Editing a minibinder against a thioesterase domain

The target was a thioesterase domain-containing protein from Sphingomonadales.

Target sequence: MFDSRLEITAPGRARIVFHTGEKFHHAAGATHGTLYFKMLDDAAFYAANSLVSDRFLLTTGFNLHFTKPVRTGRVIAEGQWISGKRRIFVAEAHLVDEEGEEIGRGTGTFMRSHIALSGLDGYRQPE

Starting binder: GLNMTEEELAAELRRLARKMVKVFEKNGFKVLSYSVDVDFGANSVSVTFEFVDTEDPDDDDVYVATVSAPAEDADVLLKIVKRFADLADQ

Folding the sequences together gives this model.
């Protein structure tokens, strides 16, 4: 349903392009901050998940900082793995607008799940 | 836009944090402590967990996971914490 593209640009690095037009804002019905959290969490998650085979990561913590107001248009989320042992990982992400200005950032903590999350309704799947 | 006092927000976050402890435990971690810090004057809202991995014999570290945001974004933080807490019901 979302108009987005995911790319794993290197081990531990992810880039997601979102198109935030009027249709996106209308359909989502969410507040500005909630949408930006989803973008940051996804980018950090996929960056960390690119280093984990045969398992799914579960977000267990996230520090948020919004630096600029929302704009309509293309938003790029860039995620990077920071550190981790076998079962606990830290990754960060930031959002930039079409002009290359940062509009938000955050750091997430992730743990390996014992649950096969691909079988749970509503949980996102890696593309 | 959140219509809650600091005390009301902290109480709700503590309720949700207790659910999040169950998520940690379901996944083989033990929560040693958690704390909620709501300080509108300092523009800060956070929920912090200190925890250990009970399933990795080579890992004796204490880890910290924090969900935090500026107080002006407390409504977003509350939704985030609720999303994590709801995993306890799955």
């Amino acid at each position: 349903m979302f108009d987005s593209r995911l790319e794993i640009t290197a081990p531990g690095r992810a880039r997601i392009v979102f198109h935030t037009g009027e249709k996106f804002h209308h359909a989502a019905g969410a507040t500005h901050g909630t949408l930006y959290f989803k973008m940051l969490d996804d980018a950090a998650f996929y960056a960390a998940n690119s280093l984990v085979s045969d398992r799914f990561l579960l977000t267990t913590g996230f520090n948020l900082h919004f630096t600029k107001p929302v704009r309509t248009g293309r938003v790029i989320a860039e995620g990077q793995w920071i550190s981790g042992k076998r079962r606990i990982f830290v990754a960060e992400a930031h959002l930039v607008d079409e002009e290359g200005e940062e509009i938000g950032r955050g750091t997430g903590t992730f743990m390996r799940s014992h649950i096969a999350l691909s079988g749970l309704d509503g949980y996102r799947q890696p593309e | 836009g959140l219509n809650m006092t600091e005390e009301e927000l902290a109480a709700e976050l503590r309720r949700l944090a207790r659910k999040m402890v169950k998520v940690f435990e379901k996944n083989g971690f033990k929560v040693l402590s958690y704390s909620v810090d709501v300080d509108f004057g300092a523009n800060s809202v956070s929920v912090t967990f200190e925890f250990v991995d009970t399933e990795d014999p080579d890992d004796d570290d204490v880890y910290v996971a924090t969900v935090s945001a500026p107080a002006e974004d407390a409504d977003v933080l509350l939704k985030i914490v609720k999303r994590f807490a709801d995993l306890a019901d799955q």

All structures and effects described here are a model's predictions, plausible but untested by experiment.

The first step made the binder edits D53N/D59E/I80V, and the predicted effect was strongly negative. D53 and D59 had formed salt bridges with the target's R87 and K85, while I80, in the second helix, lay against its F37 and L64. Removing D53's charge may have hurt, but the model could not place this variant reliably, and the starting design remained the running best.

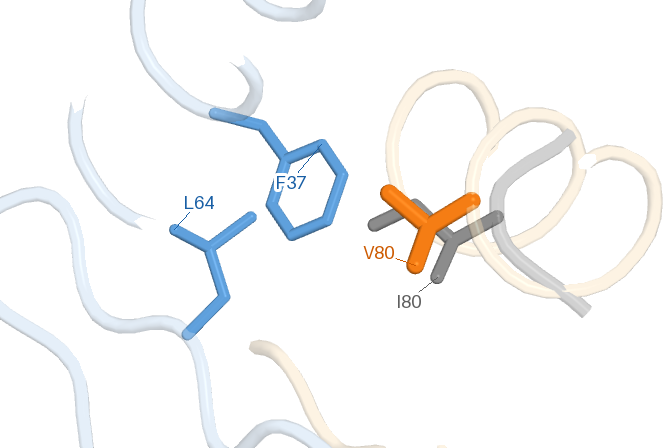
I80V beside target F37 and L64, with the old side chain gray, the new one orange and target residues blue. The close-ups each come from a single predicted structure, whose polar contacts are dashed; a bond that most other predictions lack is treated as absent in the text.

Next came V67I/L87Y, with an essentially neutral predicted effect. Position 67, in the binder's third strand, still touched the target's G61, and position 87, in the second helix, still touched its L58. The larger side chains found no new partners, and neither was kept.

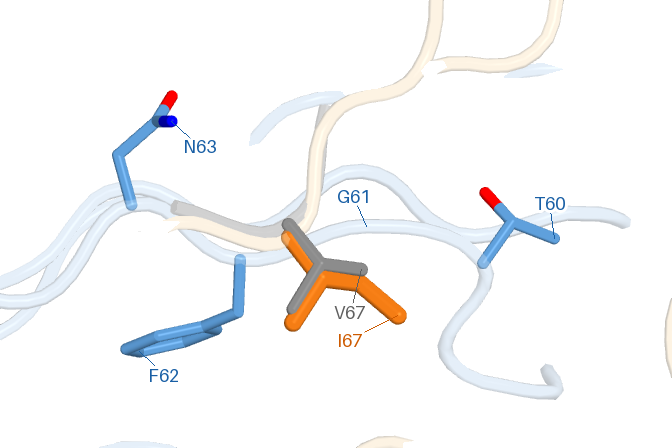
V67I with target T60, G61, F62 and N63.

V76A/R83S, both in the second helix, also came out neutral in the prediction and was set aside. A76 kept the contact with target G33 and added T34. S83 gave up arginine's salt bridge to target D41 but also escaped the like charge of target R124, so loss and relief may have cancelled.

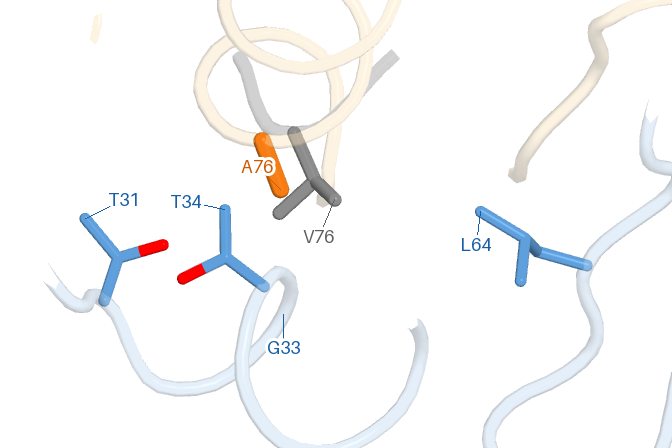
V76A near target T31, G33, T34 and L64.

For E55L/D73E/F84V, the predicted effect was negligible. The binder's loop residue 55 still leaned on target R87 but lost its salt bridge there and its contacts with H114. E73 stayed against target F66, while V84 only grazed T59, where phenylalanine had covered T59 and T60. The contacts do not explain why these losses cost so little. The running best stood.

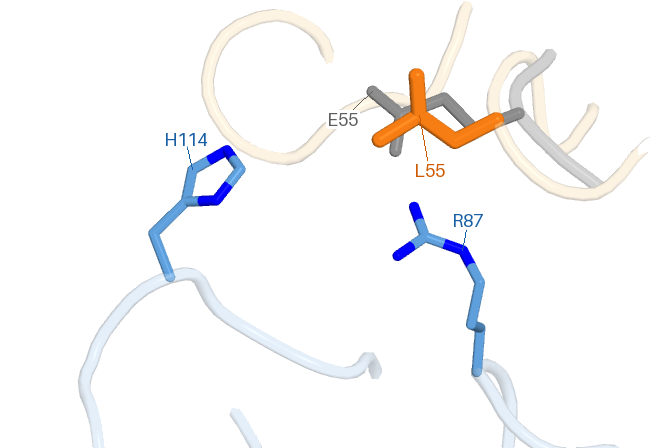
E55L next to target R87 and H114.

N27L/S68L had a neutral predicted effect and was not adopted. In the first helix, L27 exchanged hydrogen bonds to target S113 and H114 for packing against L58 and S113. L68 likewise packed against target N63 instead of hydrogen bonding to it. Both kept their backbone hydrogen bonds, which may be why the side chains could change.

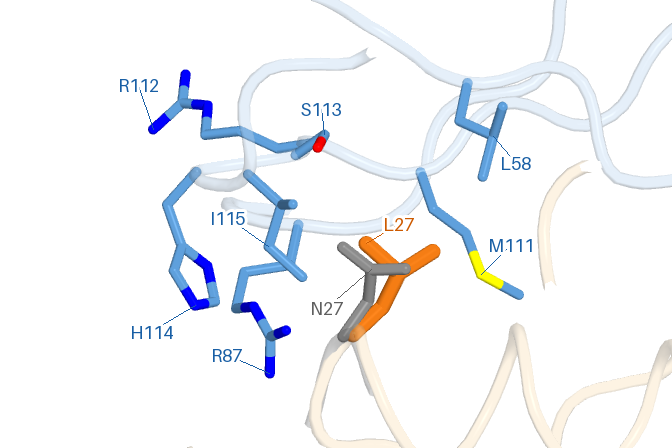
N27L among target L58, R87 and M111 through I115.

With N27T/D59F/Y63M, the predicted effect was sharply negative, and no dependable binding pose emerged. The discarded edits changed N27's hydrogen-bonding side chain, removed the charge paired with target K85 and took an aromatic ring off target I88. Any of these could have mattered.

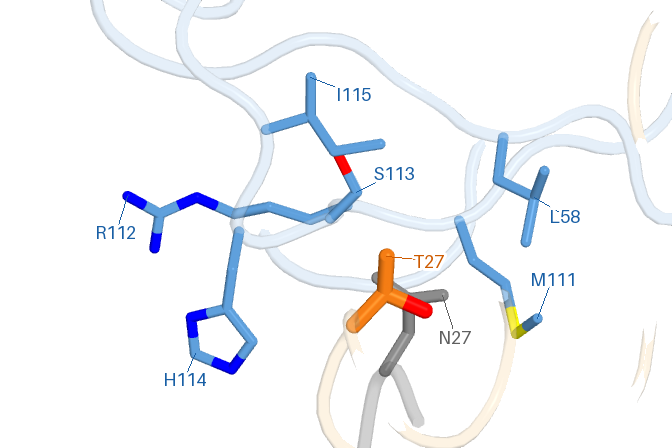
N27T with target L58 and M111 through I115.

D53E/A65F/R83K had a large negative predicted effect, leaving the pose uncertain and the running best unchanged. Both charges were conserved, though a longer acid at 53 might fit target R87 poorly. A65, in the third strand, had sat against target T109, where a phenyl ring may have lacked room.

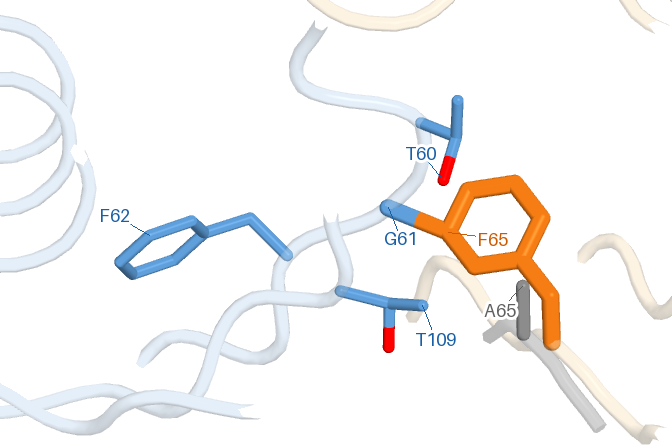
A65F facing target T60, G61, F62 and T109.

The step D53M/S68L/I80T was strongly negative in the prediction, and was dropped without a trustworthy pose. S68L had been tolerated before, so suspicion fell on losing the acid beside target R87, or on putting polar threonine against the hydrophobic target residues F37 and L64.

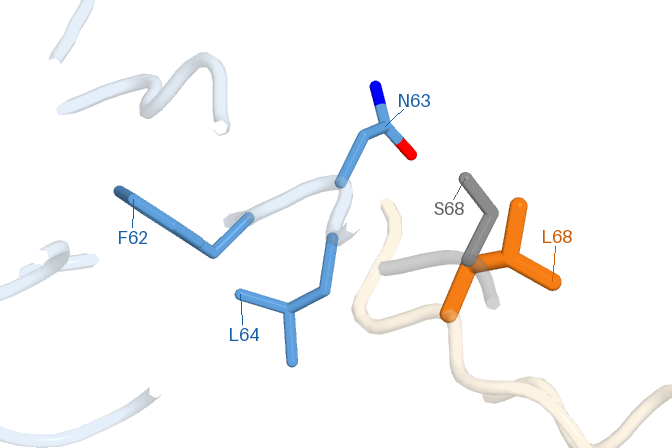
S68L alongside target F62, N63 and L64.

E55W/D59E/R83P gave a heavily negative predicted effect and was rejected. Tryptophan replaced an acid facing target R87 and H114, the acid paired with target K85 grew longer, and proline entered the second helix, which it could have distorted. With no reliable complex to inspect, the cause remained open.

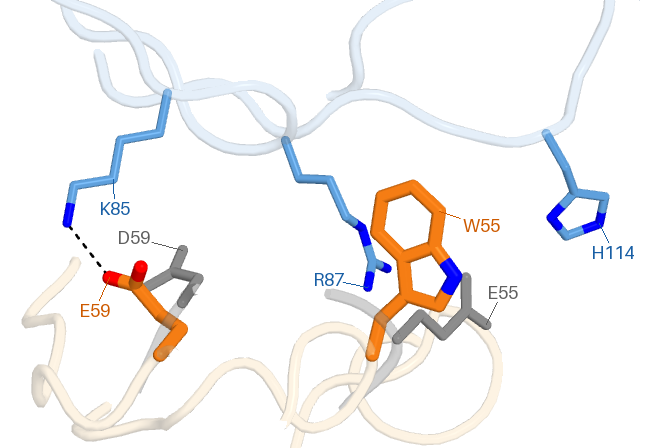
E55W and D59E near target K85, R87 and H114.

For F24M/A69R, the predicted effect was negative, though less severe, and the running best held. F24, in the first helix, had rested on target T60, and A69, in the third strand, on target L64. The new pose was uncertain, but a long, charged arginine seemed a poor match for that leucine.

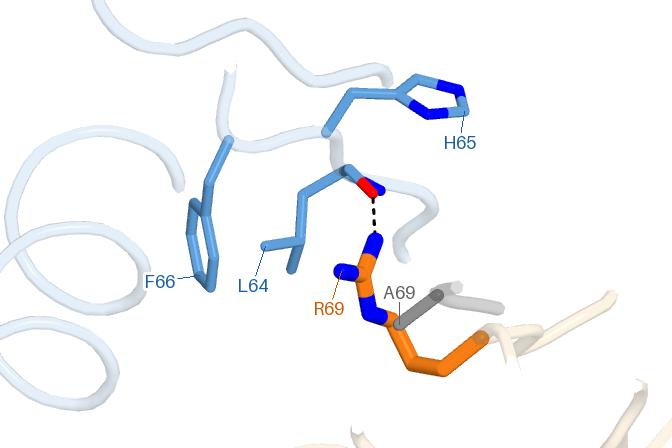
A69R beside target L64, H65 and F66.

K26N/D61E/S68L produced no real predicted change and was not kept. N26 made a backbone hydrogen bond to target H114, which lysine had only brushed, while E61 lost the loop's salt bridge to target K85. L68 again packed on target N63 and preserved the backbone pairing with F62 and L64.

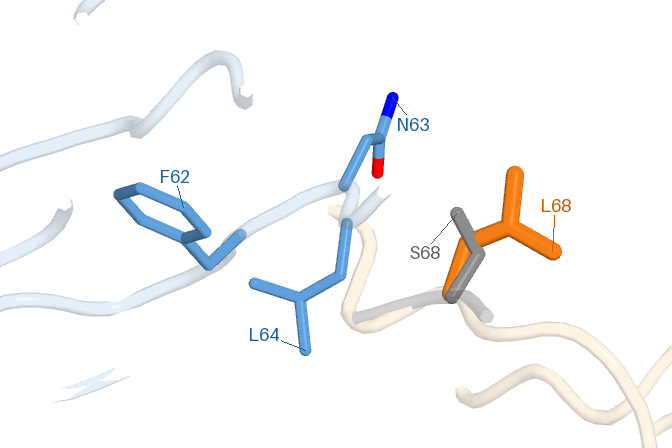
S68L against target F62, N63 and L64.

The predicted effect of Y63D/S68N/A69K, all in the third strand, was strongly negative, and the edits were discarded. The model found no convincing pose. Charges had replaced side chains that touched the target's I88 and L64, and burying charge against such hydrophobic groups was a plausible cost.

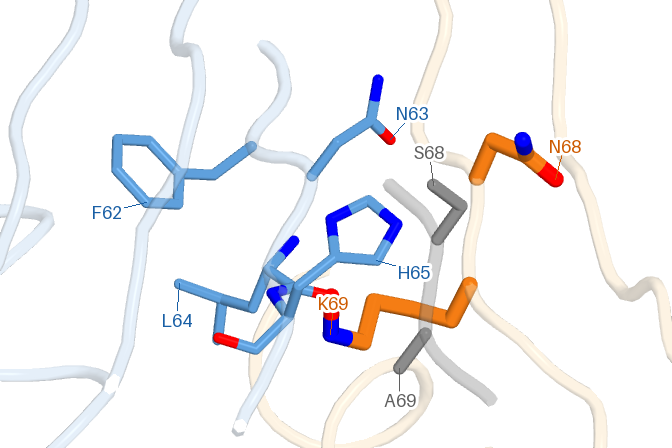
S68N and A69K with target F62, N63, L64 and H65.

F24Y/V67W/D73M had a large positive predicted effect and became the running best. Y24 kept its ring on target T60, hydrogen bonded to that residue's backbone and reached M111. Where valine had touched only target G61, W67 spread across T59, T60 and G61 and also hydrogen bonded to the T60 backbone. Glycine, having no side chain, probably left room for the broad ring. M73 offered target F66 a greasier neighbor than aspartate. All three changes made chemical sense, but their shares could not be separated.

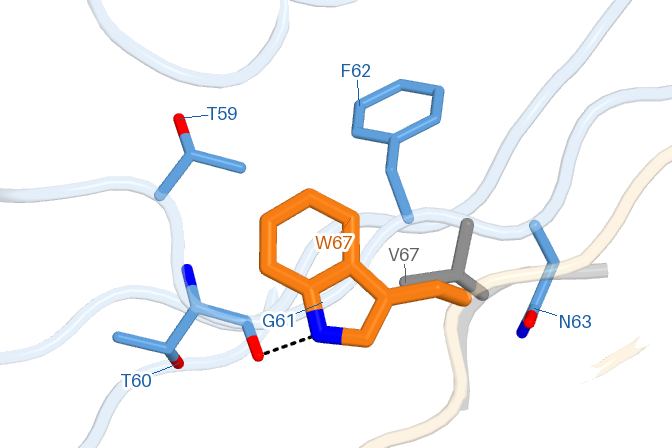
V67W over target T59, T60, G61, F62 and N63.

On this new background, D75P/R83V was neutral in its predicted effect and was left behind. P75 loosened a contact with target A30. R83 had by now been hydrogen bonding to the backbone of target G122 and packing on Y123. Valine kept only the packing, again suggesting that arginine was dispensable.

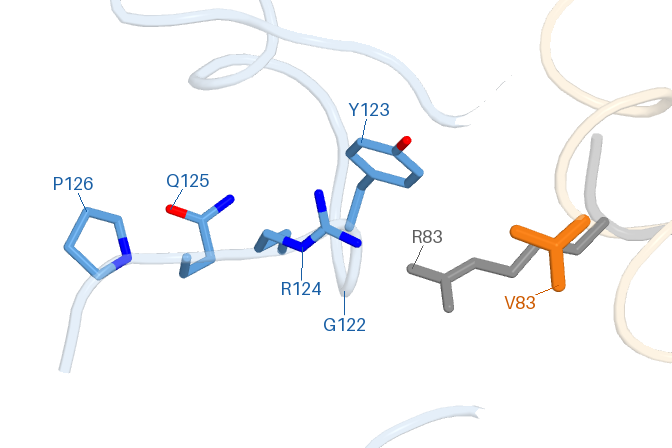
R83V near target G122 through P126.

I80A/R83A had a positive predicted effect, and both edits were carried forward. A80 still touched target F37, while A83 lost the G122 hydrogen bond and hardly reached Y123. Elsewhere, the binder's N27, A65 and W67 gained contacts with target I115, T60 and F62, respectively. Trimming the second helix may have let the binder settle more snugly.

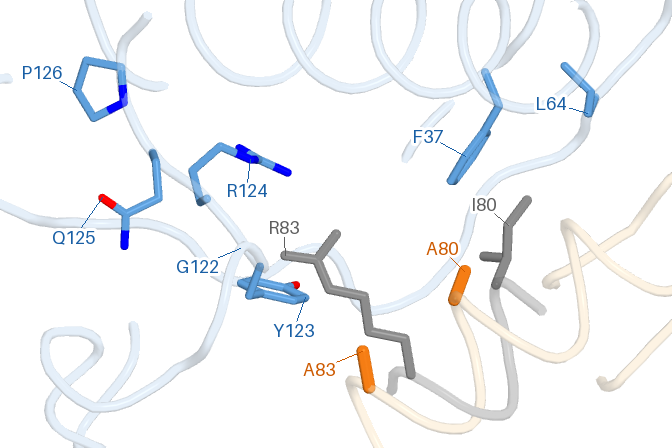
R83A and I80A with target F37, L64 and G122 through P126.

For M20A/P70S, the predicted effect was positive, making this the running best. Position 20, in the first helix, had no steady target contact before or after, and loop position 70 lost only a faint touch on target L64. The binder's F84 gained target M111 while its M73 lost G33. These contacts did not clearly explain the gain.

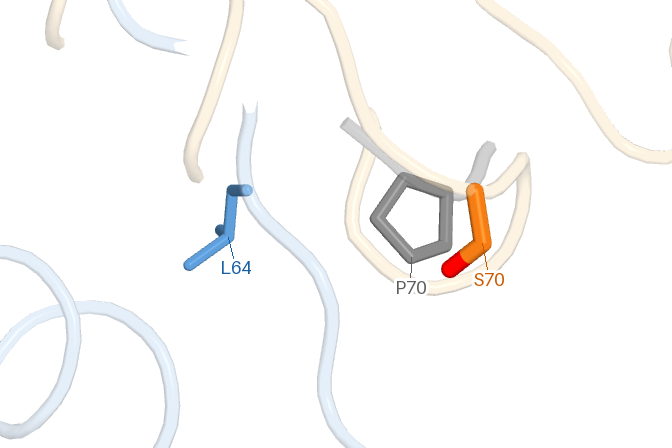
P70S near target L64.

E55R/A65L had a strongly negative predicted effect and was not retained. R55 put a positive charge beside target R87, replacing a salt bridge there and a hydrogen bond to H114. L65 kept target T109 but lost T60, and the binder's A69 came off target L64. Since an earlier variant had tolerated leucine at 55, charge repulsion or crowding at 65 seemed likelier causes than the missing salt bridge alone.

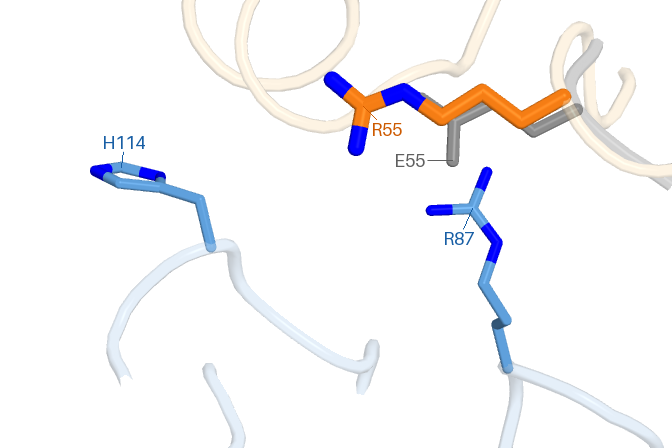
E55R beside target R87 and H114.

The best design overall carried M20A/F24Y/V67W/P70S/D73M/I80A/R83A. Its predicted effect relative to the start was strongly positive, with a confidently modelled interface.

Final binder: GLNMTEEELAAELRRLARKAVKVYEKNGFKVLSYSVDVDFGANSVSVTFEFVDTEDPDDDDVYVATWSASAEMADVLLKAVKAFADLADQ

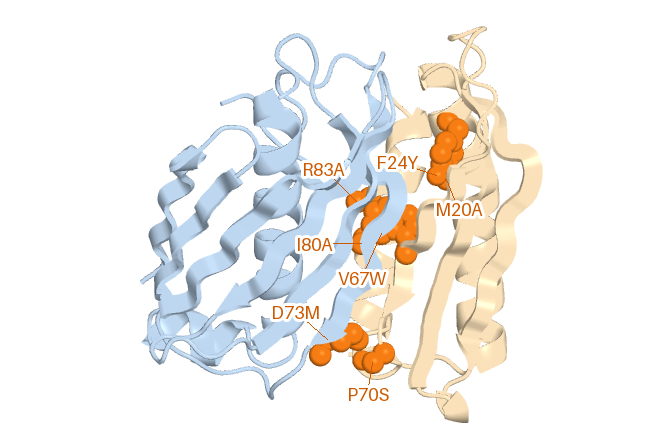
The final complex, with the target pale blue, the binder pale orange and side chains that differ from the start as orange spheres.

The predictions favor a binder whose third strand pairs, through the backbones of T66 and S68, with the target's F62 and L64. Around that pairing, they favor aromatics that can also donate a hydrogen bond: Y24 at target T60, and W67 across target T59 to F62. Hydrophobic side chains complete the surface, with binder F29, F51 and Y63 on target I88, M73 on F66, V76 and A80 on F37, F84 on T59, T60 and M111, and L87 on L58. Binder N27 hydrogen bonds to the target loop at R87, S113 and H114, although leucine was tolerated there.

The target's basic K85, R86 and R87 suit acids, supplied by binder D61, D56, D53 and E55. Small residues are favored at binder positions 65, 69, 80 and 83. The predictions argue against positive charge at 55, bulk at 65, charge at 69, proline at 83, and replacing D53, D59 or Y63. Each of those warnings came from combined edits, so they identify risks rather than proven causes.